# Side-chain variation in a minibinder against tetratricopeptide repeat domain 32

The binder covered a largely helical surface of tetratricopeptide repeat domain 32, where aromatic and aliphatic side chains lay among charged residues and accessible backbone groups. All structures and binding outcomes described here were predicted by computation, and none was measured.

Target sequence: MDARQGRQNHAALTLAQAHFQKGEYAEAEELYSAYIGQCACAGSAGQAPGSKCSPEDLATAYNNRGQIKYFRVDFYEAMDDYTSAIEVQPTFEVPYYNRGLILYRLGYFDDALEDFKKVLNLNPEFQDATLSLRQTILDKEEKQKRNY

Starting 73-residue minibinder: PSPREIVEDMLRDERRYVKNSSEISDEAKEQAYRLISLAENIEDDEEAVAYHTKAMSKLTGVLGAENMRKIFQ

Predicted structure:
Amino acid sequence: MDARQGRQNHAALTLAQAHFQKGEYAEAEELYSAYIGQCACAGSAGQAPGSKCSPEDLATAYNNRGQIKYFRVDFYEAMDDYTSAIEVQPTFEVPYYNRGLILYRLGYFDDALEDFKKVLNLNPEFQDATLSLRQTILDKEEKQKRNY
Amino acid sequence: PSPREIVEDMLRDERRYVKNSSEISDEAKEQAYRLISLAENIEDDEEAVAYHTKAMSKLTGVLGAENMRKIFQ
């Protein structure tokens, strides 16, 4: 194991998050991608991301890169990142919510409802998910009326 | 829906959050409204979509990362 590699990888994550918090999204995306790539490379002999990257940090990196892609309306690419965050940390509710928003905006209301319900199972006090669930039900009903 | 319609929906949600927040100062709300209005009023559809990330960067500078996180989680 290379402890210097692990420190450099963690430093990239710390810098990415600082850029993200400042709204410097191009810089953040580049660094999140580098962090994710190093985590995947460290785990290339196994079936999961390397043990050098905590699931919480890796899920955060995927989720935040997905958010940057969401801002660009790169929706399918953003959903890939949110799905990867979920695979790494299934109990992290935020990427379910973010994927649900994309599905809602694309008009896939049943899929969006499934994601919003999962958010509320993980965190019942997630108020934005409650509101989004209600809005999705209303919009689904309105679409059905217009189509009949 | 088109990418332009999606950006319009996103901007509407951002405006609603800013309006309803008790954590954002009145001065910051006014700056946010001006930034959101600029993005909303771009006539060219491709330009409006391309601008959206820049608008979000500017909004983060005004509202801070915590408020932006709450808008988008």
């Amino acid at each position: 194991m290379d402890a210097r590699q692990g420190r450099q990888n963690h430093a990239a994550l710390t810098l990415a998050q600082a850029h993200f918090q400042k709204g410097e999204y191009a810089e953040a995306e580049e660094l999140y991608s580098a962090y994710i790539g190093q985590c995947a490379c460290a785990g290339s002999a196994g079936q999961a991301p390397g043990s050098k990257c905590s699931p919480e940090d890796l899920a955060t990196a995927y989720n935040n890169r997905g958010q940057i892609k969401y801002f660009r309306v790169d929706f399918y690419e953003a959903m890939d990142d949110y799905t990867s965050a979920i695979e790494v940390q299934p109990t992290f509710e935020v990427p379910y919510y973010n994927r649900g928003l994309i599905l809602y905006r694309l008009g896939y209301f049943d899929d969006a409802l499934e994601d919003f319900k999962k958010v509320l199972n993980l965190n019942p006090e997630f108020q934005d998910a409650t509101l989004s669930l209600r809005q999705t039900i209303l919009d689904k009903e309105e679409k059905q009326k217009r189509n009949y | 829906p088109s990418p332009r319609e999606i950006v319009e929906d996103m901007l509407r949600d951002e405006r609603r959050y800013v309006k309803n927040s008790s954590e954002i100062s009145d001065e910051a709300k006014e700056q946010a409204y001006r930034l959101i209005s600029l993005a909303e009023n771009i006539e060219d559809d491709e330009e409006a979509v391309a601008y959206h990330t820049k608008a979000m960067s500017k909004l983060t500078g005004v509202l801070g990362a915590e408020n932006m996180r709450k808008i988008f989680q």

Initially, the binder's first helix lay against target Tyr70, Val73, Phe75 and Arg105, and its third helix covered target Gly23, Tyr25 and Phe71. Each candidate was made from, and compared with, the best design so far, termed the template.

## 1. Methionine 56 to leucine

Checked in silico, mutation of binder methionine 56 to leucine looked neutral, and the template was retained. Both side chains rested against target Phe71 from the third helix, suggesting that either aliphatic group could supply this contact.

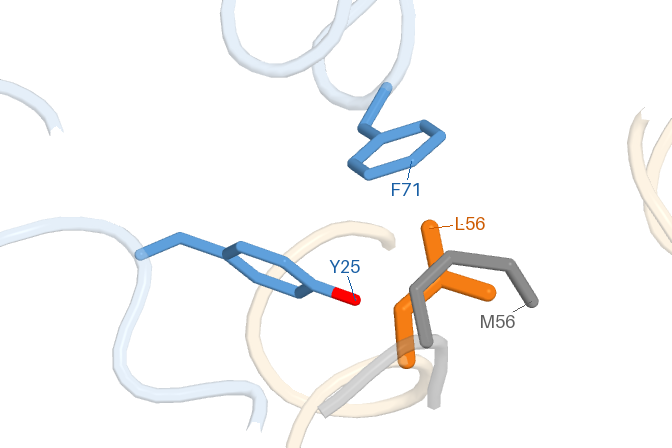
Methionine 56 (gray) to leucine (orange), with target Tyr25 and Phe71 in blue. Each close-up shows one of several predicted models, with close polar atoms joined by dashes; a bond that most other predictions lack is treated as absent in the text.

## 2. Methionine 56 to tyrosine

After mutation of binder methionine 56 to tyrosine, predicted affinity was lower. Methionine had packed against target Phe71, whereas this candidate could not be placed reliably. A rigid ring may have fitted poorly where a flexible chain had sat.

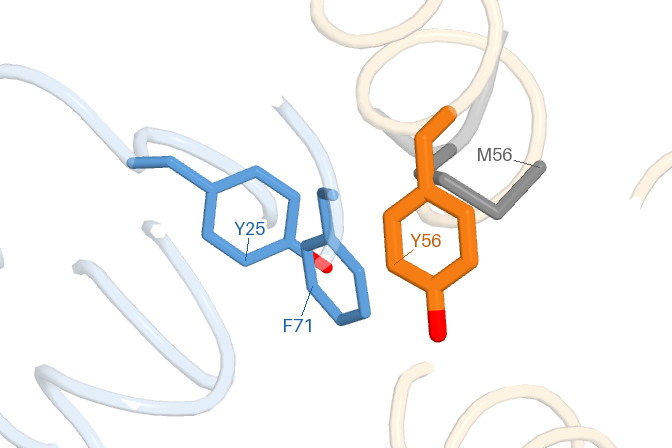
Methionine 56 to tyrosine, with target Tyr25 and Phe71.

## 3. Methionine 56 to tryptophan

Changing binder methionine 56 to tryptophan was predicted to weaken binding. No dependable bound arrangement replaced the one with methionine against target Phe71. Taken with leucine and tyrosine, this suggested too little room for large aromatic groups.

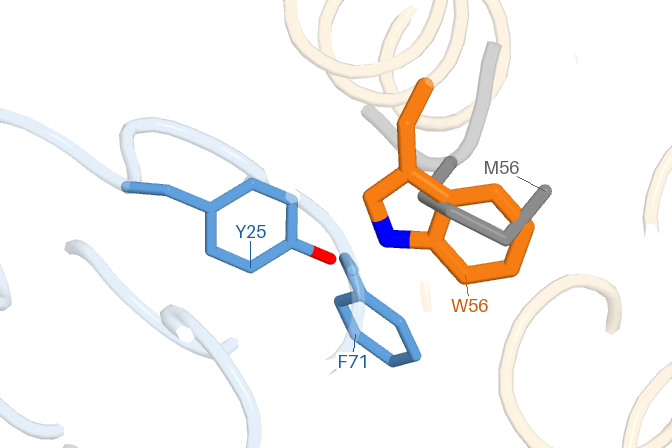
Methionine 56 to tryptophan, with target Tyr25 and Phe71.

## 4. Proline 3 to lysine

When modelled, binder proline 3 to lysine looked like an improvement, and this candidate became the template. Proline, at the start of the first helix, had only grazed target Val73. Lysine packed against that residue, hydrogen-bonded to its backbone and formed a salt bridge with target Asp74. Its long, positively charged side chain probably suited a loop offering both nonpolar surface and polar partners.

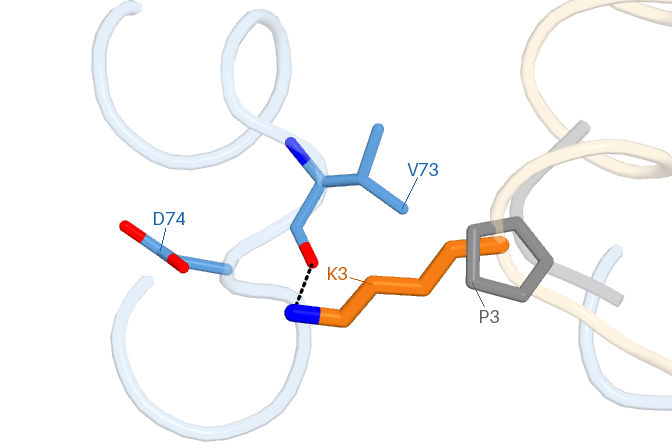
Proline 3 to lysine, with target Val73 and Asp74.

## 5. Serine 2 to threonine and lysine 3 to proline

After mutation of binder serine 2 to threonine and lysine 3 to proline, computed affinity fell. Neither residue at loop position 2 engaged the target steadily, while proline gave up lysine's bonds to target Val73 and Asp74. Given the previous candidate, the reversion was the likelier cause.

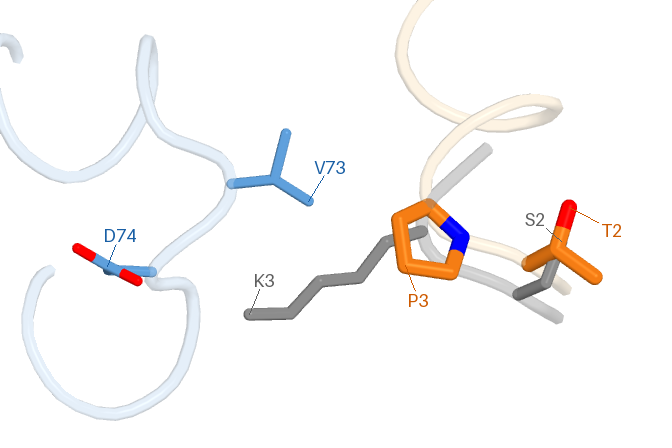
Serine 2 to threonine and lysine 3 to proline, with target Val73 and Asp74.

## 6. Lysine 3 to phenylalanine

Binder lysine 3 to phenylalanine was predicted to make binding much weaker. The candidate's placement on the target was uncertain, but a phenyl ring could reproduce neither lysine's hydrogen bond to target Val73 nor its charge pairing with Asp74.

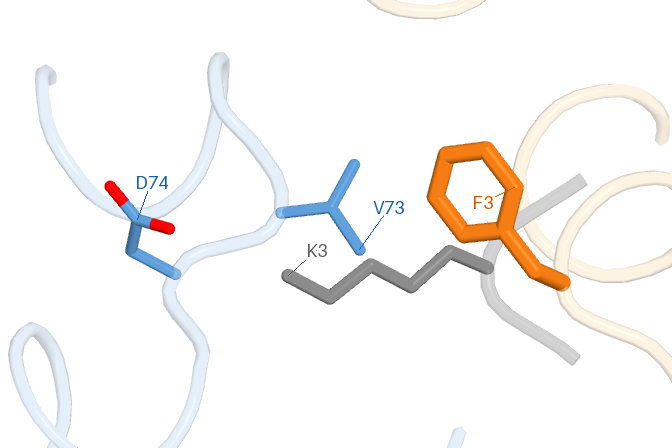
Lysine 3 to phenylalanine, laid onto the template's pose, with target Val73 and Asp74.

## 7. Serine 57 to leucine

Evaluated computationally, binder serine 57 to leucine looked like a large setback. Serine, in the third helix, had hydrogen-bonded to the backbone of target Gly23, and the leucine candidate yielded no reliable complex. Losing the hydroxyl, adding bulk beside the target loop, or both may have been responsible.

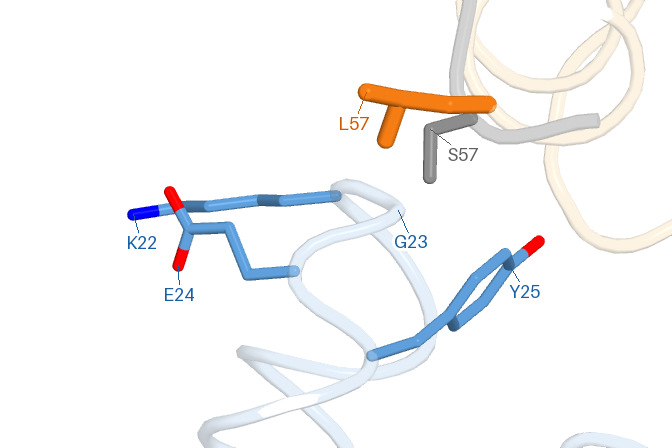
Serine 57 to leucine, with target Lys22, Gly23, Glu24 and Tyr25.

## 8. Lysine 3 to tyrosine

After mutation of binder lysine 3 to tyrosine, expected affinity was far lower. Tyrosine still lay against target Val73 but lacked the backbone hydrogen bond and the Asp74 salt bridge. Binder Ile6 also lost its packing with target Val73, as did binder Thr53 with target Tyr25. Nonpolar contact alone apparently could not replace lysine's polar interactions.

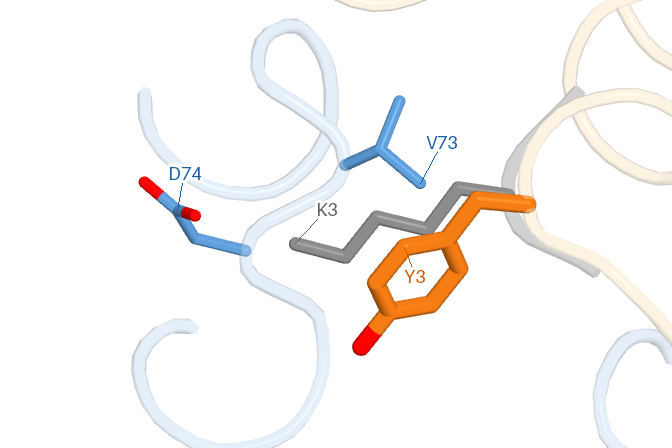
Lysine 3 to tyrosine, with target Val73 and Asp74.

## 9. Valine 7 to isoleucine and methionine 56 to valine

Together, binder valine 7 to isoleucine and methionine 56 to valine were predicted to reduce binding strength. Ile7, in the first helix, made fuller contact with target Val73, and Val56 touched target Tyr25 as well as Phe71. These added contacts did not explain the decline, although valine's low helix propensity may have contributed.

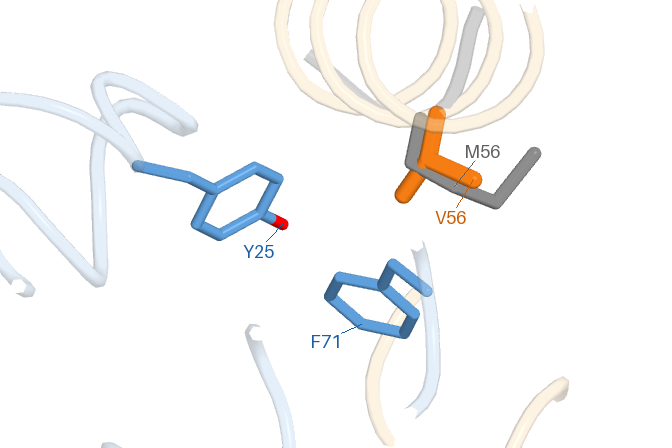
Methionine 56 to valine, with target Tyr25 and Phe71.

## 10. Aspartate 9 to glutamate and threonine 53 to serine

Checked in silico, binder aspartate 9 to glutamate with threonine 53 to serine looked beneficial, and both entered the template. In the first helix, Asp9 had scarcely reached target Arg105, whereas glutamate, one methylene longer, formed a salt bridge with it. In the third helix, Thr53 had touched target Tyr25 and hydrogen-bonded to the Arg72 backbone; the smaller serine instead sat against target Phe71 and Arg72. Neither mutation was tested alone, so the gain could not be assigned.

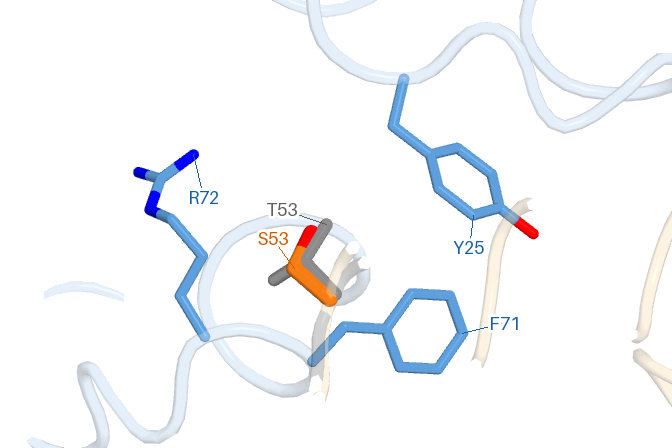
Threonine 53 to serine, with target Tyr25, Phe71 and Arg72.

## 11. Lysine 70 to histidine

After mutation of binder lysine 70 to histidine, predicted affinity was higher, and the change was carried forward. Lysine, in the C-terminal loop, had made only marginal contact with target Asp128. Histidine packed against this aspartate and hydrogen-bonded to it, perhaps because its compact ring positioned a donor better than the flexible lysine had.

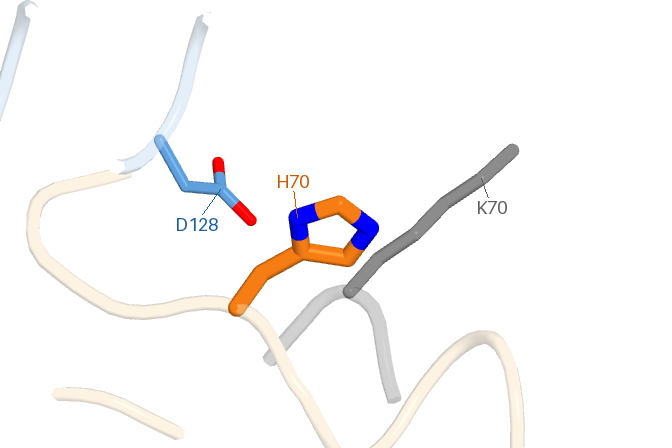
Lysine 70 to histidine, with target Asp128 and the earlier binder laid onto the new pose.

## 12. Glutamate 8 to methionine

Binder glutamate 8 to methionine was predicted to weaken binding greatly. Neither side chain at this first-helix position made lasting target contact. Elsewhere, binder Pro1 lost its packing with target Leu106 and binder Lys3 its hydrogen bond to target Val73, while binder Val49 gained contact with target Arg72. The effect seemed indirect, possibly a shift of the binder's N-terminal end, and its cause remained unclear.

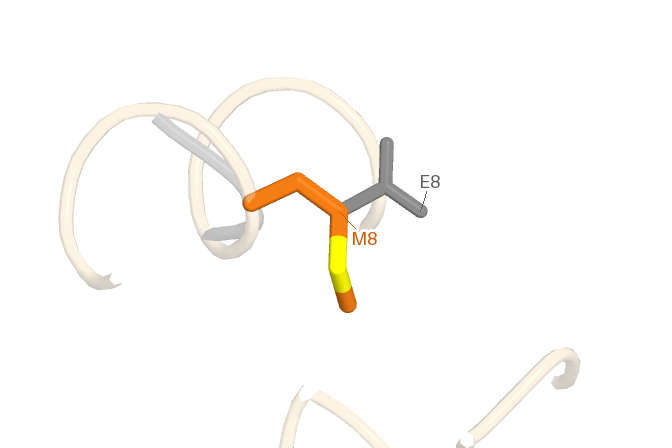
Glutamate 8 to methionine, with no target residue near enough to be drawn.

## 13. Lysine 3 to glycine

When modelled, binder lysine 3 to glycine looked strongly detrimental. In this template, lysine packed against target Val73 and bonded to its backbone, though without the Asp74 salt bridge. The glycine candidate had no well-defined placement. Removing the side chain probably sacrificed contact and may have loosened the start of the helix.

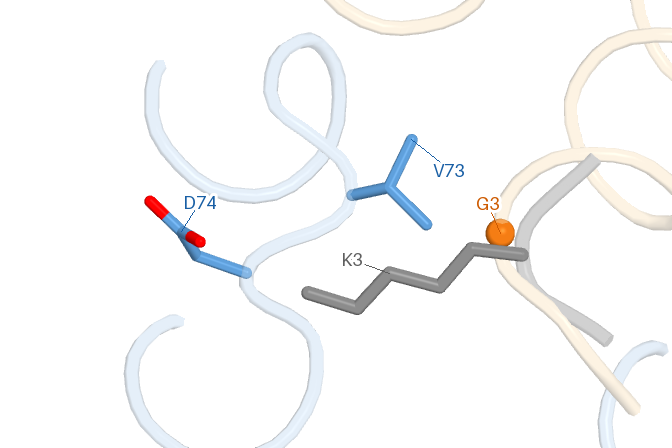
Lysine 3 to glycine, laid onto the template's pose, with target Val73 and Asp74.

## 14. Valine 7 to isoleucine

After mutation of binder valine 7 to isoleucine alone, computed affinity was about the same, and valine was kept. Both residues merely brushed target Val73, and binder His52 lost its hydrogen bond to target Phe71 without evident cost. This pointed to Val56 as the liability in candidate 9, although the templates differed.

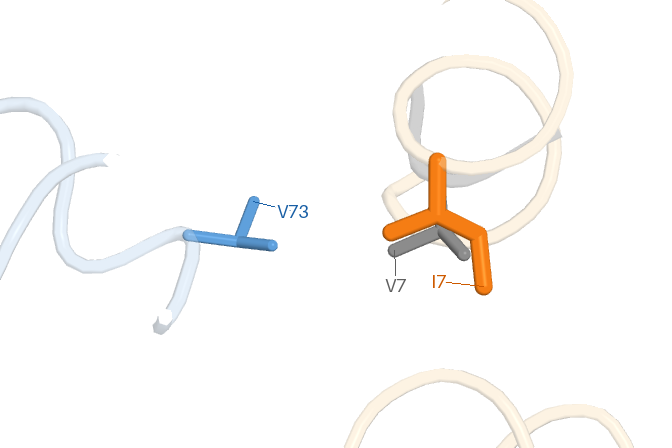
Valine 7 to isoleucine, with target Val73.

## 15. Methionine 10 to tryptophan and methionine 68 to isoleucine

Binder methionine 10 to tryptophan with methionine 68 to isoleucine was predicted to leave binding far weaker. From the first helix, tryptophan kept methionine's contacts with target Tyr70 and Arg105 and added Phe71, Val73 and Phe75. In the fourth helix, Ile68 packed against target Phe71, where methionine had skimmed Gln67 and Phe71.

However, binder Asp13 lost its salt bridge to target Arg105, binder His52 its hydrogen bond to target Phe71, and binder Ser57 its packing with target Tyr25. The bulky indole may have displaced neighboring contacts, but the two mutations were not separated.

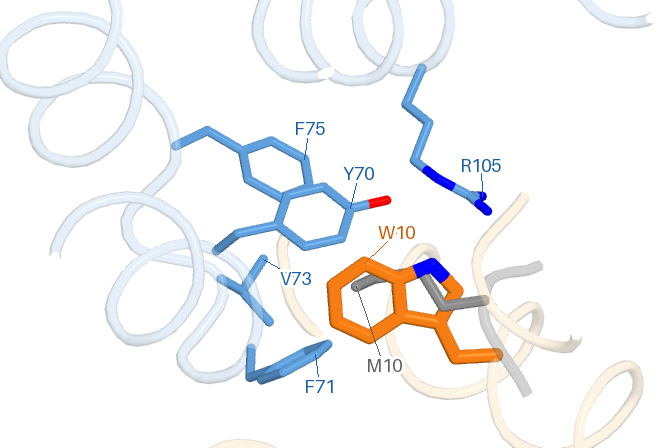
Methionine 10 to tryptophan, with target Tyr70, Phe71, Val73, Phe75 and Arg105.

## 16. Histidine 52 to phenylalanine

Evaluated in silico, binder histidine 52 to phenylalanine looked unfavorable, and the template was retained. At this third-helix position, a hydrogen bond to the backbone of target Phe71 gave way to packing against that residue. Binder Ser53 gained a backbone-to-backbone hydrogen bond with target Phe71, but binder His70 lost its bond to target Asp128. Because candidate 14 had tolerated losing the His52 bond, the wider rearrangement may have mattered.

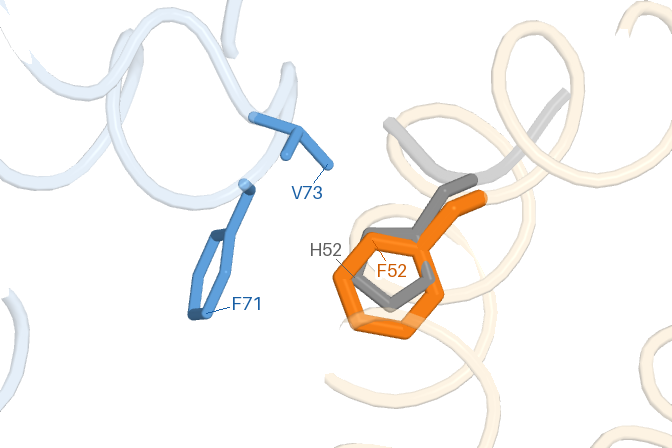
Histidine 52 to phenylalanine, with target Phe71 and Val73.

## Final design and target preferences

Candidate 11 was the best overall and was predicted to bind far better than the starting design. It carried proline 3 to lysine, aspartate 9 to glutamate, threonine 53 to serine and lysine 70 to histidine, and its interface was modelled with confidence.

Final sequence: PSKREIVEEMLRDERRYVKNSSEISDEAKEQAYRLISLAENIEDDEEAVAYHSKAMSKLTGVLGAENMRHIFQ

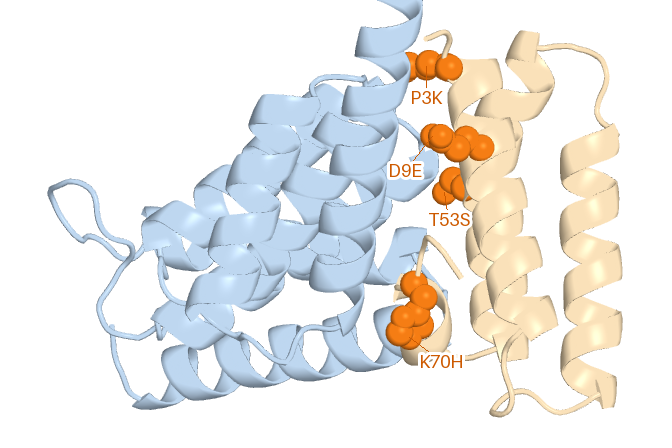
The final complex, with the target in pale blue, the binder in pale orange and side chains differing from the start as orange spheres.

The predictions favored moderately sized nonpolar side chains over the target's aromatic patch: binder Ile6 against target Phe75, Met10 against target Tyr70, and methionine or leucine at position 56 against target Phe71. Around these, they favored polar groups of suitable reach. Binder Lys3, His52 and Ser57 bonded to the target backbone at Val73, Phe71 and Gly23, respectively, while binder Thr60 and His70 bonded to target Tyr25 and Asp128. Binder Asp13 and Glu9, the latter favored jointly with Ser53, paired with target Arg105.

The predictions disfavored large aromatic residues at binder position 56, proline, glycine or aromatic residues at 3, phenylalanine at 52, leucine at 57 and, even without direct contact, methionine at 8. Extra packing, as with Trp10 and Ile68 together, was not favored when the surrounding polar bonds were lost.